# Design review: a nanobody against a low molecular weight protein tyrosine phosphatase

## The starting design

The target was a betaproteobacterial protein of the low molecular weight protein tyrosine phosphatase family, possibly a single domain of it. All structures and binding effects described here were computed, and none was measured.

Target sequence: MPTDLINVLFICGKNRWRSQTAEQMFAGHPDIACASASLSHDVDVAVTGELLEWAELIFVMEPEHKDKLSDRFKDHLRGKRVVCLGILDHYKYMDPALVKLLRIKVPPHLPGGGQVY

Starting nanobody: QVQLQESGGGLVQPGGSLRLSCAASGSIGRFIGMGWYRQTPGNQRELVATIFSKGTTNYADSLKGRFTISRENAENTVYLQMNSLKPEDTAIYYCKYQQIGSSNTLEVYWGQGTQVTVSS

In silico complex, binder last:
């Protein structure tokens, strides 16, 4: 069973609140392994080349996050799926409104289709 | 929980060599990456070398050719061979280990650090 997991990385810009919320919500998903990181250097888990090489499906929160990611990590993104969720930096960790948005926006991209968790 | 055991640091004369090791044990999950960072007082940690789950390596540009990272897959251990050491290589060297744990989420571990001192 672990050999069929899809590696999913959630990325925020300045903090990890949106990405860490997503990681928490989807940690128990039977078909994925997930992690979260930030494009900021002043966080406990920053985006690195090794995380990007591990990831198969990458979620960013805002379009400029995708641009920053590509600018800084061009060689690590070749062939990777990068999806922008369009979730602005208006939420703290586990904000109920953020949870609602993630519950709608993330599952359509995961194995098993549009199931809501 | 994962435990990291670092060894191999110490005092060495310029031009000398040291070999650092870092072994991961405990609740070992799916390997993402492992490597070495170093830090001097008043500065942020900087990359030295990493090895990724697919076997590729990454080195800080200034160290390429002098340092070599390798991984012993069966023992979850990485080694950093440091040759032609210079006084500017003096720093605390930290092992960093990343894995996907039993909850299918990222776990990041840092070693306690080992001092490397290069002086005549």

Residues are numbered sequentially along each chain, with no antibody scheme applied.

The nanobody's CDR3 lay along a target strand, where its Asn104 and Leu106 made backbone hydrogen bonds with target Cys34. CDR2 faced the target helix carrying Glu50, Glu53 and Trp54. CDR1 met that helix through Ile32 and reached target Asn7 through Arg30.

Each mutant was compared with its parent, the best design up to that point.

## CDR1 and CDR3 around the target's strand

G33K with L106F probably left the binder holding the target less tightly. In the parent, Gly33 grazed target Glu50, while Leu106 packed against target Ala35 and Leu51. Lysine might have paired with the glutamate, but both mutations added bulk where room may have been limited. The mutant could not be placed reliably, so neither could be singled out.

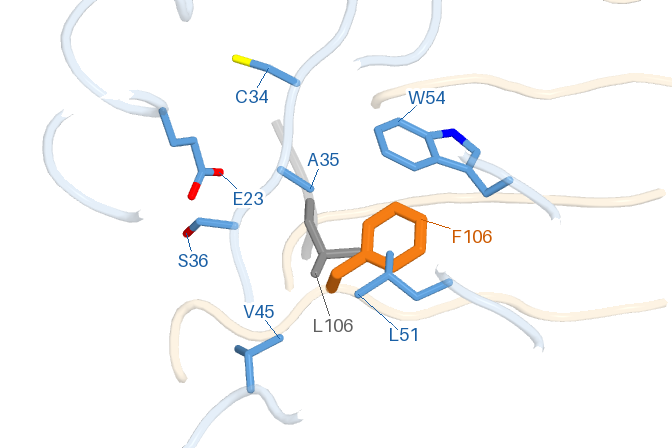
L106F near target Cys34, Ala35 and Leu51, with the old side chain gray, the new one orange and target residues blue. In every panel, a dashed line is a polar contact in that particular model; the text counts only contacts that most of the models share.

The I100P mutant was predicted to be a weaker binder than the parent. The binder's Ile100 had rested against target Trp54, and with proline no dependable binding mode emerged. Proline offers less reach and restricts the backbone, so it may have cost both that packing and the shape of CDR3.

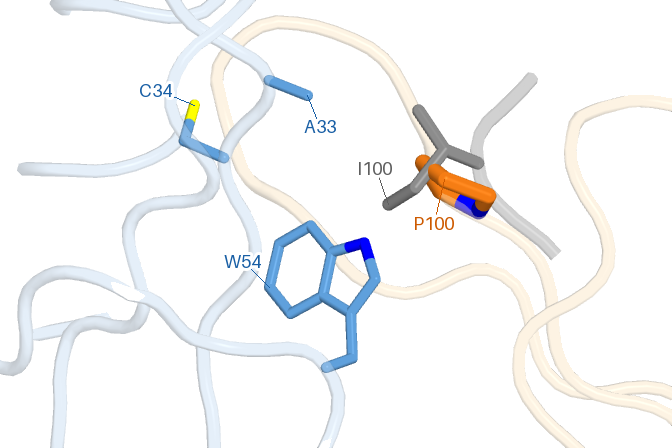
I100P overlaid on the parent's pose, with target Ala33, Cys34 and Trp54.

Swapping in R30S and I100L was expected to weaken binding. Serine was probably too short to reproduce Arg30's hydrogen bond to target Asn7. Leucine kept a hydrophobic group for target Trp54 but branched differently from isoleucine. With the mutant's position uncertain, either change could have been responsible.

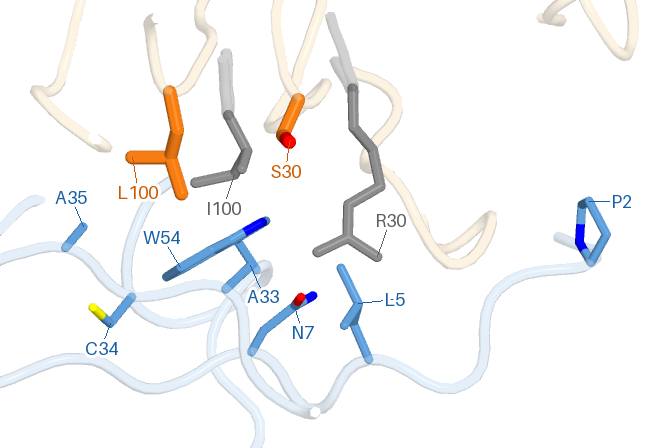
R30S and I100L, with target Asn7, Ala33 and Trp54.

R30I with G33H came out as a probable impairment in the model. Isoleucine has no side-chain group to hydrogen-bond with target Asn7, and histidine put a ring where glycine had only brushed target Glu50. Crowding was plausible, but there was no trustworthy complex in which to check it.

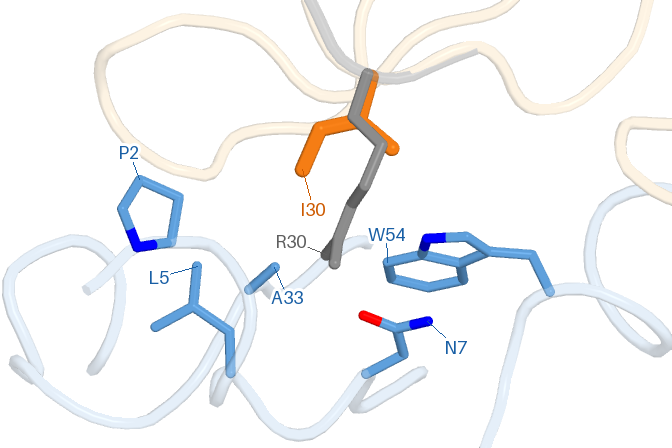
R30I superimposed on the parent's pose, near target Leu5, Asn7 and Trp54.

## Across the three loops

For F52V with I100V, the bottom line was poorer predicted binding. The binder's Phe52 had covered target Gly49, Glu50 and Glu53, and its Ile100 had met Trp54. The valines shrank both side chains without adding a polar group, which may have sacrificed packing for nothing in return. The mutant's placement stayed unresolved.

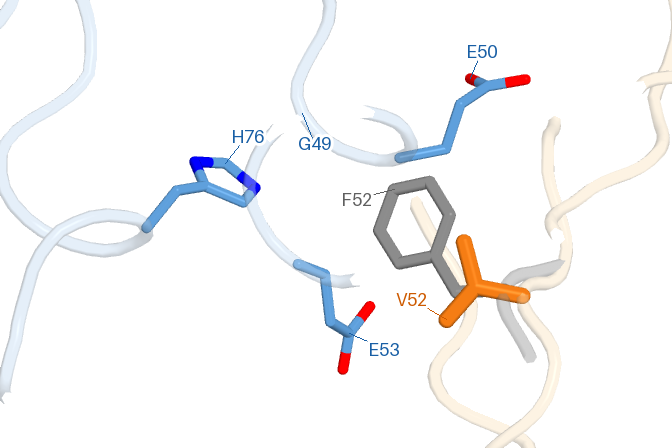
F52V laid onto the parent's pose, with target Gly49, Glu50 and Glu53.

Q98E with N104F read as a likely loss in computed affinity. The binder's Gln98 had lain against target Glu50, so glutamate risked charge repulsion. Phenylalanine brought a large ring to the spot where Asn104 packed on target Ala33 and bonded to the Cys34 backbone. Either could explain why no clear arrangement was found.

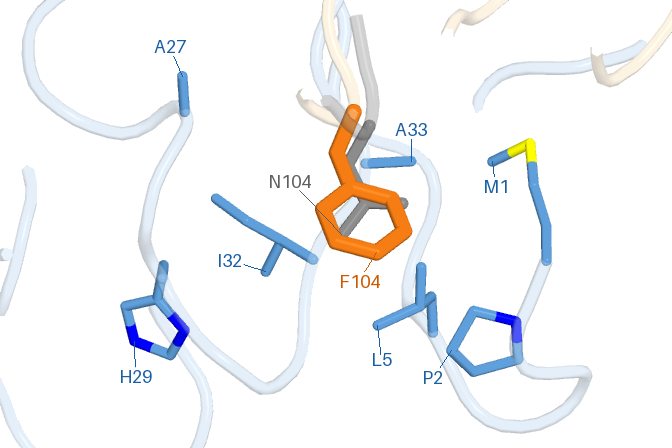
N104F among target Leu5, Ala27, His29 and Ala33.

G29F probably loosened binding, according to the prediction. The binder's Gly29 had no lasting contact with the target, so the contacts did not explain the result, or the mutant's uncertain placement. CDR1 may have needed a backbone shape that glycine adopts easily.

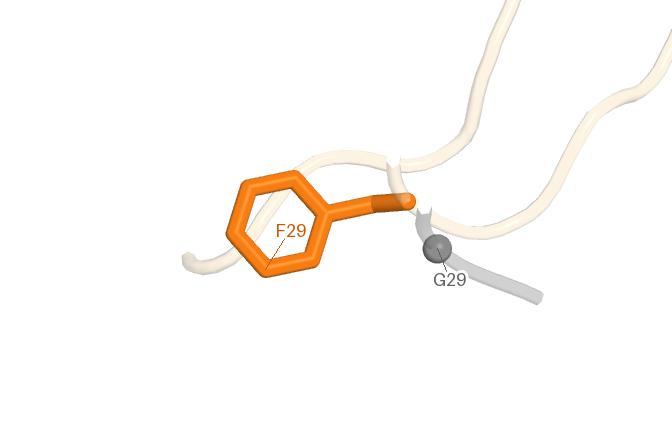
G29F, with no target residue near enough to be drawn.

The mutant carrying I32N and T50M was modelled as a weaker binder than its parent. Asparagine put a polar amide where Ile32 had packed against target Glu50 and Trp54. Methionine lengthened a side chain that had only skimmed target Glu50. Lost hydrophobic contact was a reasonable suspect, though no firm pose confirmed it.

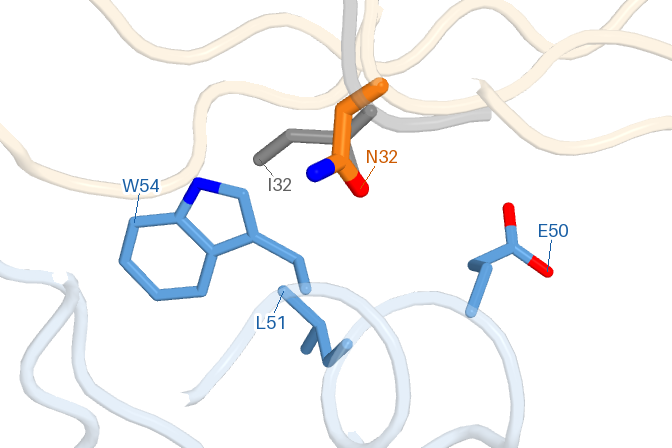
I32N overlaid on the parent's pose, with target Glu50, Leu51 and Trp54.

Introducing T56Y and I100P was expected to lower affinity. The binder's Thr56 had hydrogen-bonded to target Glu53, and tyrosine would hold its hydroxyl much farther out. The complex was again poorly defined. Since I100P had been unfavorable alone, this mutant said little about tyrosine.

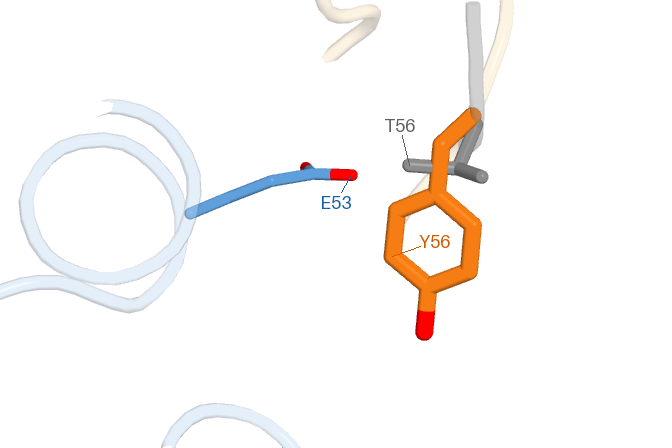
T56Y superimposed on the parent's pose, beside target Glu53.

R30M with V108E was a probable setback for predicted binding. Methionine kept much of arginine's length but lacked the polar end that had bonded to target Asn7. Glutamate placed a charge where Val108 had lightly touched hydrophobic target Val45. Without a credible pose, their effects could not be separated.

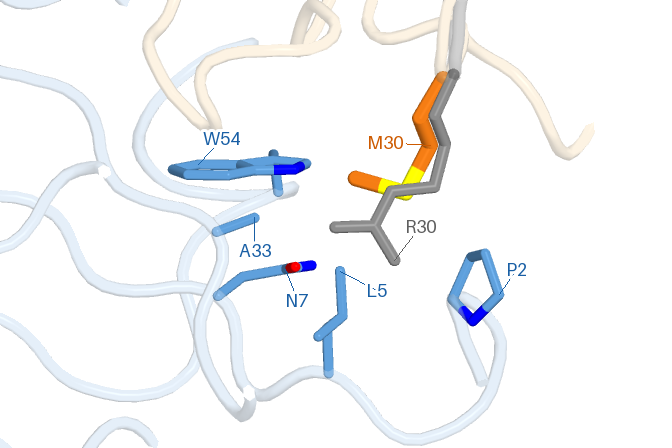
R30M laid onto the parent's pose, near target Leu5, Asn7 and Trp54.

The verdict on T105Y with L106F was poorer computed binding. The binder's Thr105 had packed on target Glu23 and Ala27, next to Leu106's backbone bond with Cys34. Adjacent aromatic rings may have been too bulky for this close approach, and the mutant found no settled position. None of the mutations so far was carried forward.

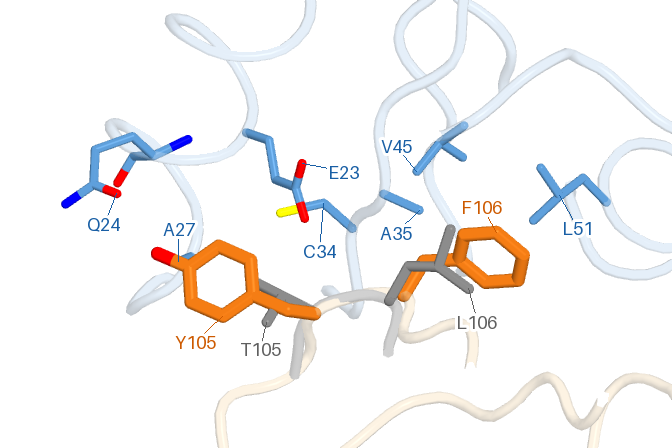
T105Y and L106F overlaid on the parent's pose, with target Glu23, Ala27, Cys34 and Leu51.

## Near target Trp54 and Ala27

R30Q with S103M looked like a gain in predicted affinity. The binder's Gln30 hydrogen-bonded to target Trp54, where arginine had bonded to Asn7. Ser103 had hardly reached target Ala27, whereas Met103 packed against it and made a backbone hydrogen bond with target Gly28.

Elsewhere, binder Lys54 gained a backbone hydrogen bond to target Glu53, and binder Asn104 met target Leu5. Methionine's long nonpolar chain plausibly helped seat CDR3, but the credit belonged to the pair. This mutant became the parent.

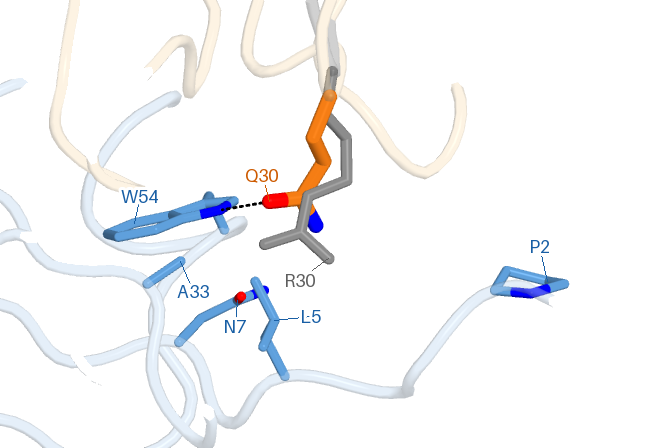
R30Q, with target Leu5, Asn7 and Trp54.

M103T probably left the binder gripping far less tightly, by the model's account. The parent's Met103 had engaged target Ala27 and Gly28, and with threonine the complex could no longer be placed with confidence. A short, branched side chain may have lost the packing and disturbed the backbone bond. Methionine stayed.

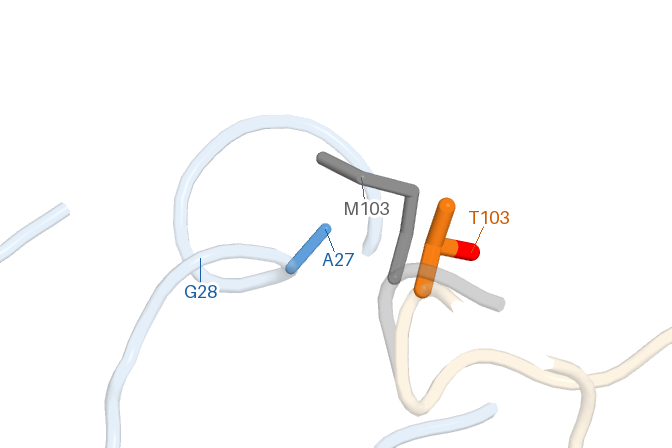
M103T beside target Ala27 and Gly28.

## The target's Glu50 helix and His76

The F52S and Q98L mutant was predicted to be a much stronger binder than its parent. Unlike the phenylalanine, binder Ser52 hydrogen-bonded to target Glu53. It kept contact with Glu50 but gave up Gly49. Binder Gln98, which in this parent hydrogen-bonded to target Glu50, became a leucine packed against target Leu51.

The binder's Lys54 lost its backbone bond to Glu53, yet the net effect was favorable. The pair appeared to match the helix better, with a hydroxyl for a carboxylate and a hydrophobic side chain for a leucine. Neither was tested alone, and both were carried forward.

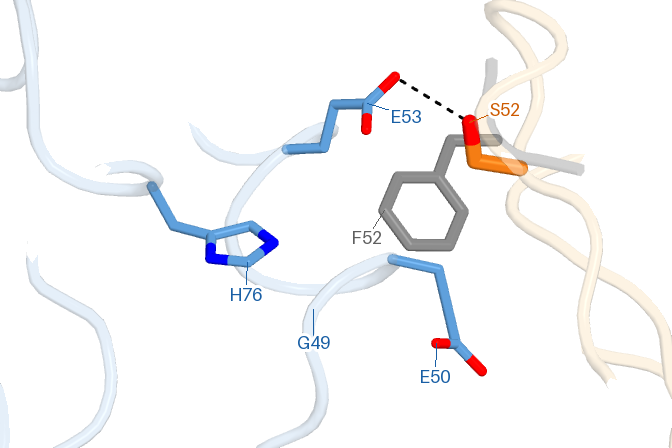
F52S, with target Gly49, Glu50, Glu53 and His76.

Swapping in N58E was expected to strengthen binding. The binder's Asn58 had made no persistent contact, while the longer glutamate hydrogen-bonded to target His76. A carboxylate is a good acceptor for histidine, and this single mutation suggested that the added reach paid off. It joined the parent.

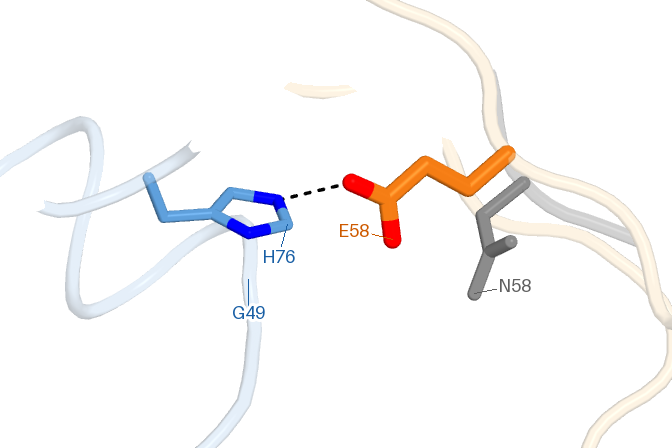
N58E near target Gly49 and His76.

I32S registered as a severe impairment in the prediction. In this parent, Ile32 packed against target Glu50, Leu51 and Trp54. Small, polar serine could hardly cover that surface, and no reliable pose remained. Together with the earlier asparagine mutant, this pointed to a need for hydrophobic bulk. Isoleucine was retained.

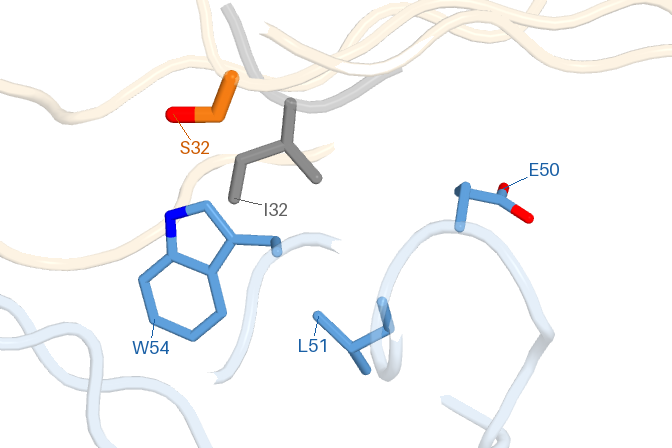
I32S, with target Glu50, Leu51 and Trp54.

## The final design

The best design carried R30Q, F52S, N58E, Q98L and S103M. It was predicted to bind far better than the start, with a confidently modelled interface. Its Gln30 and Leu98 were not among the final steady contacts, so their roles were less certain.

Final nanobody: QVQLQESGGGLVQPGGSLRLSCAASGSIGQFIGMGWYRQTPGNQRELVATISSKGTTEYADSLKGRFTISRENAENTVYLQMNSLKPEDTAIYYCKYLQIGSMNTLEVYWGQGTQVTVSS

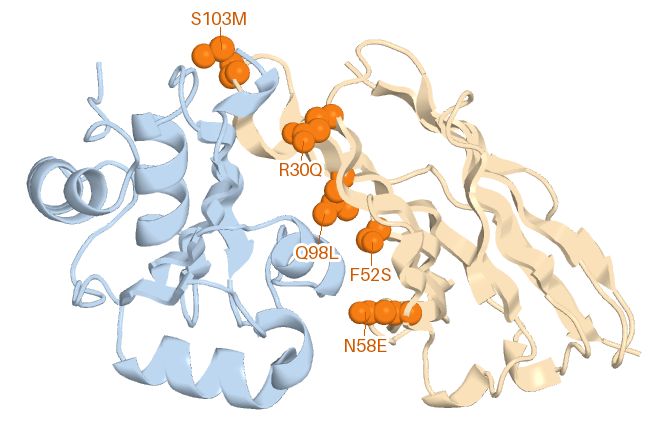
The whole final complex, with the target pale blue, the binder pale orange and side chains that differ from the start as orange spheres.

## What this target wants

The predictions favored hydrophobic cover for target Leu51 and Trp54, supplied by binder Ile32, Ile100 and Leu106. They favored CDR3 lying close along the strand, with binder Asn104 and Leu106 bonded to the Cys34 backbone, Thr105 against target Glu23, and a long nonpolar Met103 over target Ala27. In CDR2, the favored arrangement offered small hydroxyl side chains at 52 and 56 to target Glu53, and glutamate at 58 to target His76.

The clearest changes to avoid in the binder were serine at 32, threonine at 103, proline at 100 and phenylalanine at 29. Added bulk at 33 or 104 to 106, and acidic residues at 98 or 108, also accompanied weaker predicted binding, but were only tested alongside other mutations.